# A nanobody interface on Endonuclease 4

## The starting complex

The starting design is a 123-residue nanobody (VHH) that rests all three of its complementarity-determining regions (CDRs), and a little of its framework, against helices and adjoining loops of Endonuclease 4 from Methanobacteriales. All structures and binding outcomes described here come from computation rather than measurement.

Target sequence: MKIGFSSLALFMKPLDKIFQIAKKDGFAGIEILCEGPYWPRYLINNRKKLKIDEIADLAKSCNIEIFLHAPTIDLNPASMNKGIRDETEKQTIETLNLADILNAEAITTHPGMVHRRERRIRDLAIEYSIETLKNCQDYADDIGITLSIENMPKKFSYLANCPVEHKMIVENVGSSATIDWGHANTYKNPLDILKTHNIAYFHLNDNNGLKDQHLLLGEGTSNFNYEILKCIDMGIIELNSYEDVLKSKKFLITQLGSENK

Starting nanobody: QVQLQESGGGLVQAGSSLRLACAATGSEFDILNQGWYRQAPGKQRGMVAIIKRGGRIAYADSVKGRFTISRDNAKNTVYLQMNSLKPEDTATYYCHARVLIEEGGDWVFESYWGQGTQVTVSS

The predicted pose of the binder on its target:
Amino acid sequence: MKIGFSSLALFMKPLDKIFQIAKKDGFAGIEILCEGPYWPRYLINNRKKLKIDEIADLAKSCNIEIFLHAPTIDLNPASMNKGIRDETEKQTIETLNLADILNAEAITTHPGMVHRRERRIRDLAIEYSIETLKNCQDYADDIGITLSIENMPKKFSYLANCPVEHKMIVENVGSSATIDWGHANTYKNPLDILKTHNIAYFHLNDNNGLKDQHLLLGEGTSNFNYEILKCIDMGIIELNSYEDVLKSKKFLITQLGSENK
Amino acid sequence: QVQLQESGGGLVQAGSSLRLACAATGSEFDILNQGWYRQAPGKQRGMVAIIKRGGRIAYADSVKGRFTISRDNAKNTVYLQMNSLKPEDTATYYCHARVLIEEGGDWVFESYWGQGTQVTVSS
């Protein structure tokens, strides 16, 4: 398994510094959390000033694979508000365009949220999510970028909050899947999420099985045994501190019995 | 402006091979992608194969394992080797370049297309 991390752990640092840190510490991948200073529209419009092409060249020369996590703050592909769905589609497409500039492997997006416990509202939200993300998938296909849909924690407000619903949305959109291991650990049968085909990559974090806590790998109840880990091509450690990212990398290497790079 | 010229199309029987070539000429551009798209009558134009600036290649699922894209930087030419051709591969094949240009202080994505070359695969 190749091991990378989310820019979440180094949030607010300039991207060129984050990539230099990843090189120094022997990471094989970076997922850019496309919020705030890493917002796709800002990066594209300031491409020269922010040396985006040089970052892409550095990543290539160091064998660091690039992934993007599409913005989710104030966005929802399943929104009852068409204006919000349209803006979500637009910013997902802008994330795909940034992926093209950066030579990224894939982008990850969320399937969306509902704000009411009502079956007819959930059914409509699923239809909206599929419609919104299928337009993004058509664009992704046209430019040859992998669009990937993440499974969400077991909570009523999330779409794709179980293996069956995640698989259904992925199949109807025609996308790849990003498997968040911490989100899956909130399910009744966490390993059922691995039955989804076209898995692009994994988000790795841990919890106690009750909620999405983003614990250090090995400190929760998630199953990180060798047989599961060796089936993973790229695992992105998604934690709030870089110290915890480094500790979790050591844990994963111990479970694999080999150096990862 | 980028100018693209395709060659290598034709009429072949199922199971045959063809090699398409696309020569690129023109002014300096920030070329992100070069590749091949195809359009059958009454269908939308779709991606077949793309070779990206960084060397990464994307294929449509319908052609994986049968088609191979390559680039000769010395000749500024992109090739599509099409093996095990099927009747459903019948289409007009277009060479394409995706470029990033600066326009009025903004960065915009532009597409340049060749004239197209016909590939017809008979059963």

Numbering runs sequentially along each chain rather than by an antibody scheme. Binder N33, K52 and R98, one from each CDR, converge on target D100. Beside this polar cluster, binder L100 and F109 lie against target I101, and binder I50 against target I143. Further salt bridges join binder D30, R53 and R56 to target R47, D53 and E105, respectively.

Each variant is made from, and compared with, the best design so far, called the reference.

## CDR2 and the neighbouring binder loops

The first variant changes I to L at position 50 and R to K at position 53, and its predicted affinity is lower. Binder L50 still touches target I143, and binder L32 gains contact with target I101. Binder K53, however, loses the arginine's salt bridge to target D53 and its hydrogen bond to the backbone of target I101, while staying near the positive charge of target R47. The shorter lysine may be unable to span these partners, although neither mutation is tested alone. The starting design remains the reference.

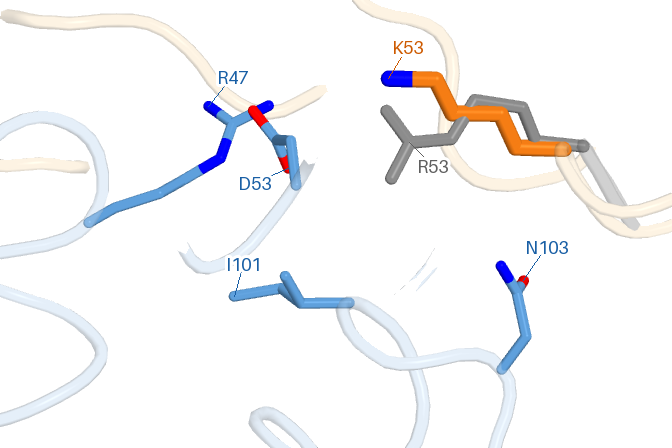
R to K at position 53, with the old side chain in gray, the new one in orange, and target R47, D53, I101 and N103 in blue. The close-ups each come from a single predicted structure, whose polar contacts are dashed; some don't hold up in repeat predictions, and the text doesn't count them.

With A to Q at position 58 and F to Q at position 109, computed binding goes down sharply. In the reference, binder A58 sits against target G144 and binder F109 covers target N97 and I101. The variant has no reliable placement on the target, so its contacts cannot be read. Exchanging nonpolar side chains for polar amides plausibly weakens the packing, and both mutations are dropped.

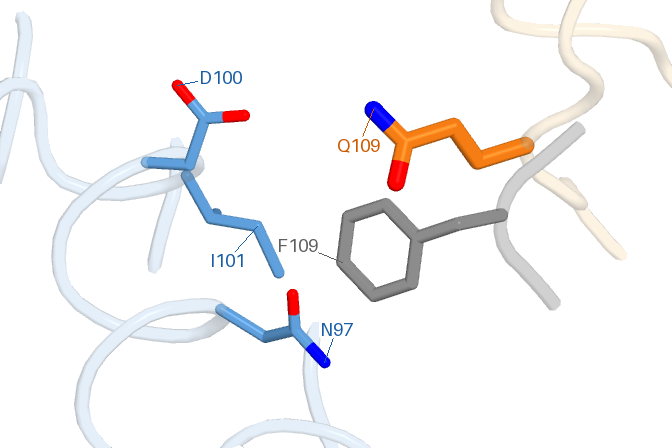
F to Q at position 109, laid onto the reference pose beside target N97, D100 and I101.

Combining N to R at position 33 with G to D at position 54 makes predicted affinity fall steeply. Binder N33 ordinarily hydrogen-bonds to target D100, and the backbone of binder G54 to target K60. The new charges look complementary to these partners, yet no convincing complex emerges. Arginine may be too long, or the loop may need a shape that aspartate disfavors. Neither is kept.

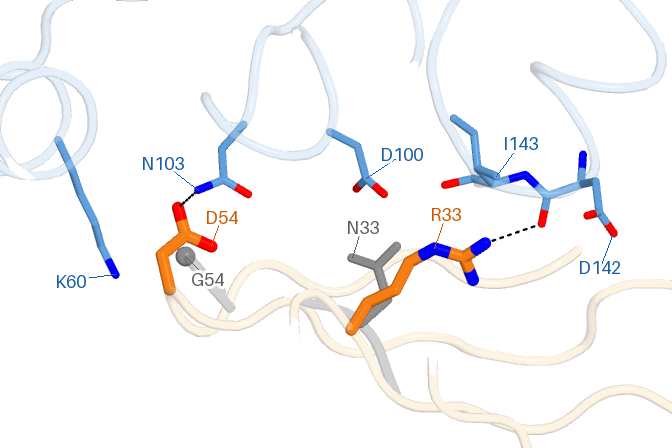
N to R at position 33 and G to D at position 54, with target K60, D100, N103, D142 and I143.

For I to V at position 50 together with R to L at position 98, predicted affinity is far lower. The binding mode becomes uncertain. Valine offers less bulk where binder I50 meets target I143, and leucine cannot reproduce the hydrogen bonds from binder R98 to target N97 and Y139 or its salt bridge to target D100. Losing that network is a likely cause, though the pairing leaves this open. The reference stands.

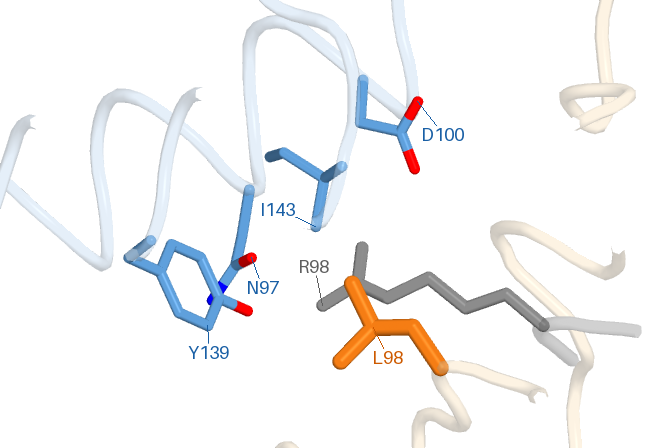
R to L at position 98, with target N97, D100, Y139 and I143.

## Around target D100 and I101

The single mutation N to Y at position 33 sends computed binding down by a wide margin, and is discarded. A compact amide that hydrogen-bonds to target D100 gives way to an aromatic ring, and the nanobody can no longer be placed with confidence. Tyrosine can also donate a hydrogen bond, but its hydroxyl lies much farther from the backbone, probably too far for a site shared with binder K52 and R98.

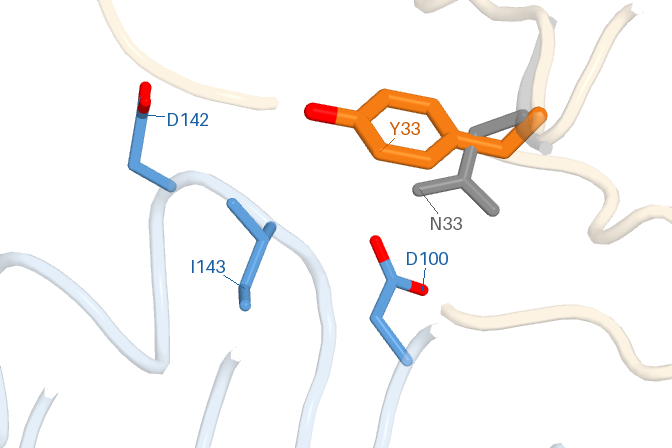
N to Y at position 33, laid onto the reference pose beside target D100, D142 and I143.

When L changes to M at position 100, predicted affinity falls greatly. Binder L100 nestles against target R47 and I101, whereas the methionine variant yields no dependable contacts. Both side chains are hydrophobic and similar in size, which suggests that the branched, less flexible shape of leucine matters here. Leucine stays.

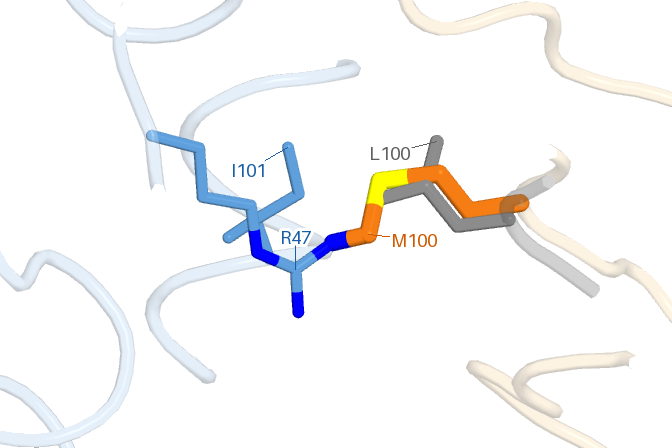
L to M at position 100, with target R47 and I101.

A variant carrying N to W at position 33 and I to G at position 50 has much lower predicted affinity, and is set aside. Its orientation on the target is unresolved. Tryptophan may crowd the site where binder N33 bonds to target D100, while glycine removes the side chain that touches target I143. Every replacement tried at position 33 is larger than asparagine, but only tyrosine is tested in isolation.

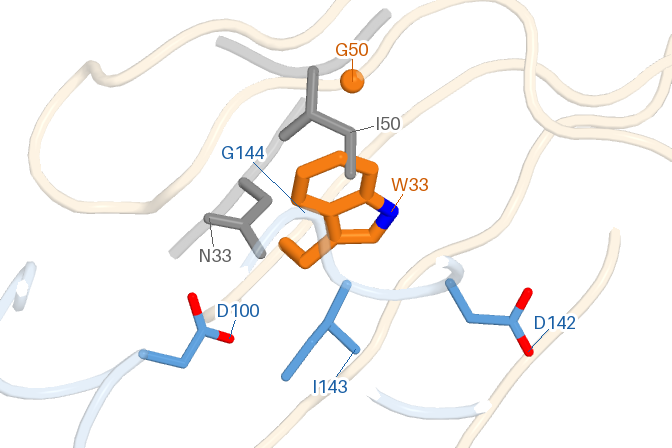
N to W at position 33 and I to G at position 50, with target D100, D142, I143 and G144.

## The target loops at N103 and G144

With A to V at position 58 and D to E at position 106, predicted affinity rises. Binder V58 lies against target G144, as alanine does, and binder position 106 makes no lasting target contact with either side chain. Elsewhere, binder D30 is no longer close to the like charge of target D53, and binder M47 loses contact with target D142. Valine may better fill the space over a glycine, but the gain cannot be assigned to either mutation. Both pass into the new reference.

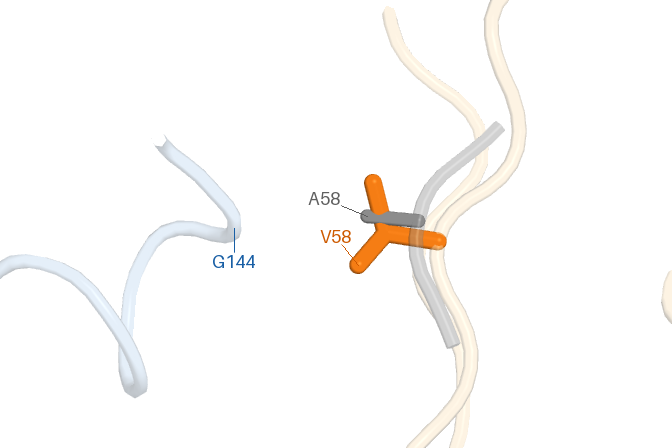
A to V at position 58, with target G144.

Changing G to V at position 54 leaves computed binding about the same. The backbone hydrogen bond to target K60 survives, and valine adds packing against target K60 and N103. Binder D30 also gains packing against target R47. Meanwhile, binder R53 moves away from target R47, shifts its salt bridge from target D53 to D57, and loses its hydrogen bond to the backbone of target I101. Gains and losses may cancel, and the reference keeps glycine.

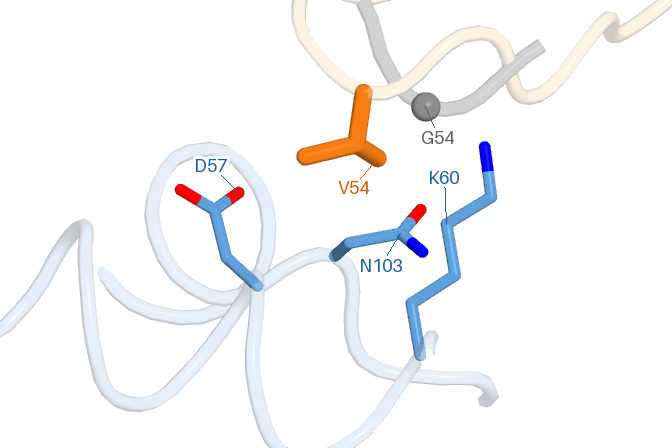
G to V at position 54, with target D57, K60 and N103.

After K to R at position 52, predicted affinity is far lower. The salt bridge to target D100 persists, but lysine's hydrogen bond to the backbone of target I143 gives way to a bond with target N103 and packing against target I145. Binder R56 also loses its hydrogen bond to the side chain of target N103. Charge alone therefore seems insufficient, with the broader guanidinium group apparently disturbing the local hydrogen bonds. Lysine is retained.

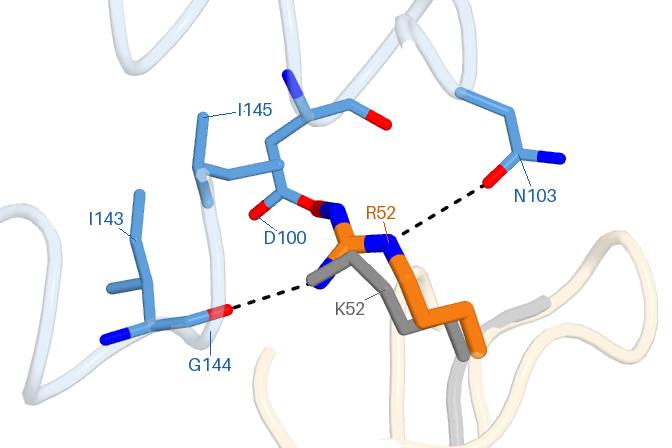
K to R at position 52, with target D100, N103, I143, G144 and I145.

## CDR3 and CDR1

Mutating F to L at position 109 makes computed binding go down markedly. In the reference, binder F109 packs against target N97 and I101; with leucine, no trustworthy arrangement is found. Since leucine is also hydrophobic, the broad, flat ring is probably what suits this surface, a reading consistent with the earlier glutamine variant. The reference is unchanged.

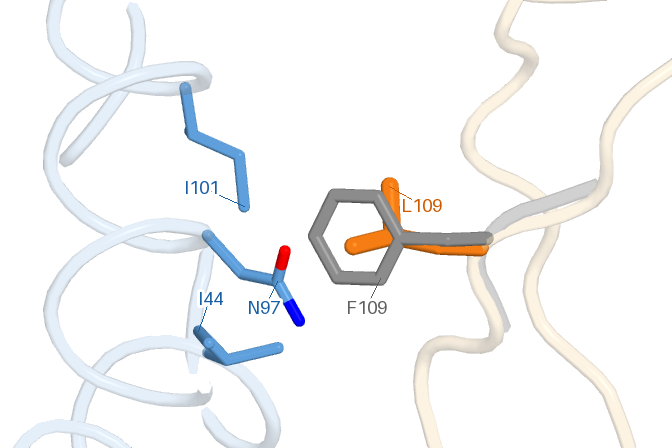
F to L at position 109, with target I44, N97 and I101.

For W to V at position 107, predicted affinity is higher. Tryptophan spreads across target I44, N45 and K48, whereas valine keeps only the contact with target I44. Binder E102, however, gains a salt bridge to target R47 and packing against target K48. The smaller side chain may let the loop bring this glutamate up to the basic patch while preserving a hydrophobic contact. This variant becomes the reference.

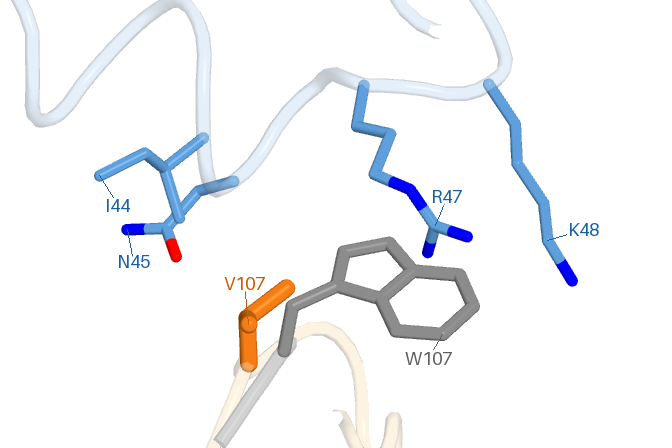
W to V at position 107, with target I44, N45, R47 and K48.

When F changes to S at position 29, computed binding goes up, and the mutation is carried forward. Neither residue at this CDR1 position touches the target consistently, so the contacts do not explain the result. An indirect effect on loop shape is possible.

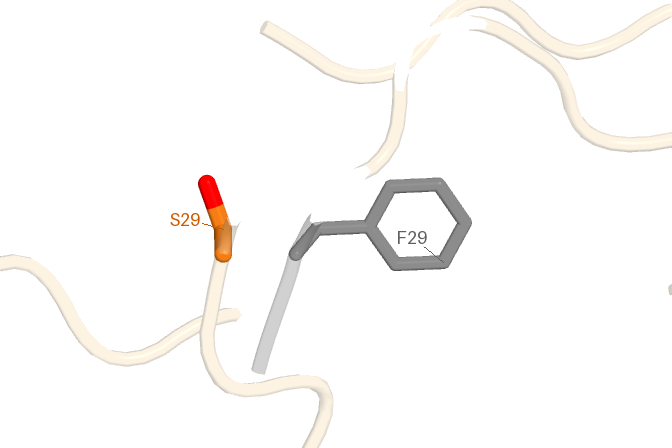
F to S at position 29, with no target residue near enough to be drawn.

Pairing R to W at position 98 with L to E at position 100 makes predicted affinity fall far below that of the reference, and neither mutation is adopted. No well-defined complex is predicted. Binder R98 bonds to target N97, D100 and Y139 and leans on target I143, a network that neutral tryptophan is unlikely to replace. Glutamate might pair with target R47, but it also puts a charge where binder L100 covers target I101. Either change could be responsible.

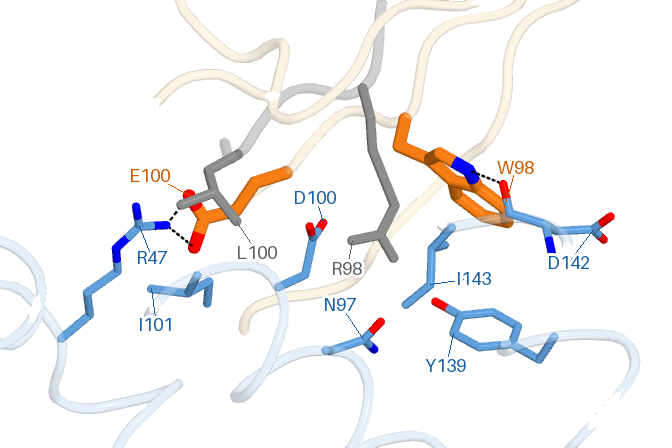
R to W at position 98 and L to E at position 100, with target R47, N97, D100, I101, Y139, D142 and I143.

## What the target asks of a binder

The best design carries F to S at position 29, A to V at position 58, D to E at position 106 and W to V at position 107. Its predicted affinity is far higher than that of the starting design, and its interface is modelled with confidence.

Final nanobody: QVQLQESGGGLVQAGSSLRLACAATGSESDILNQGWYRQAPGKQRGMVAIIKRGGRIVYADSVKGRFTISRDNAKNTVYLQMNSLKPEDTATYYCHARVLIEEGGEVVFESYWGQGTQVTVSS

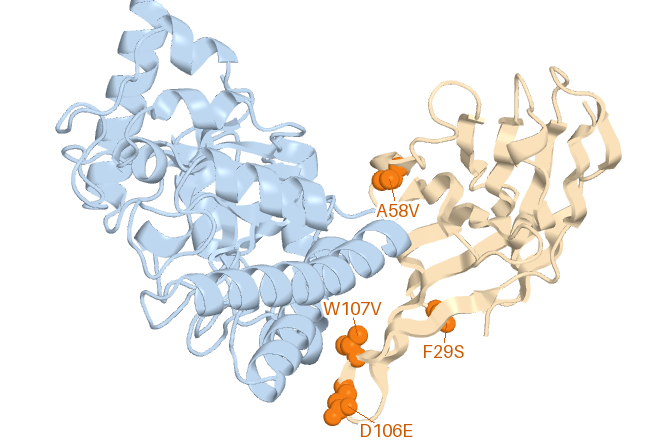
The whole final complex, with the target in pale blue, the binder in pale orange, and side chains that differ from the start as orange spheres.

The predictions favor a closely fitted polar cluster around target D100, made of a small amide at binder position 33, lysine at 52 and arginine at 98. Beside it, they favor branched leucine at binder position 100 and an aromatic ring at 109 over target I101. Binder I50 and R53 are worth keeping against target I143 and D53, although they, like binder R98, are changed only in pairs.

The room for improvement appears to lie around this core. The predictions prefer valine at binder position 107 against target I44, with binder E102 reaching the basic patch, where its final salt bridge is to target K48. They also prefer binder S29, and binder V58 and E106 taken together. They disfavor bulk at binder position 33 and even conservative exchanges at 52, 100 and 109, where matching charge or hydrophobicity seems to be no substitute for matching shape.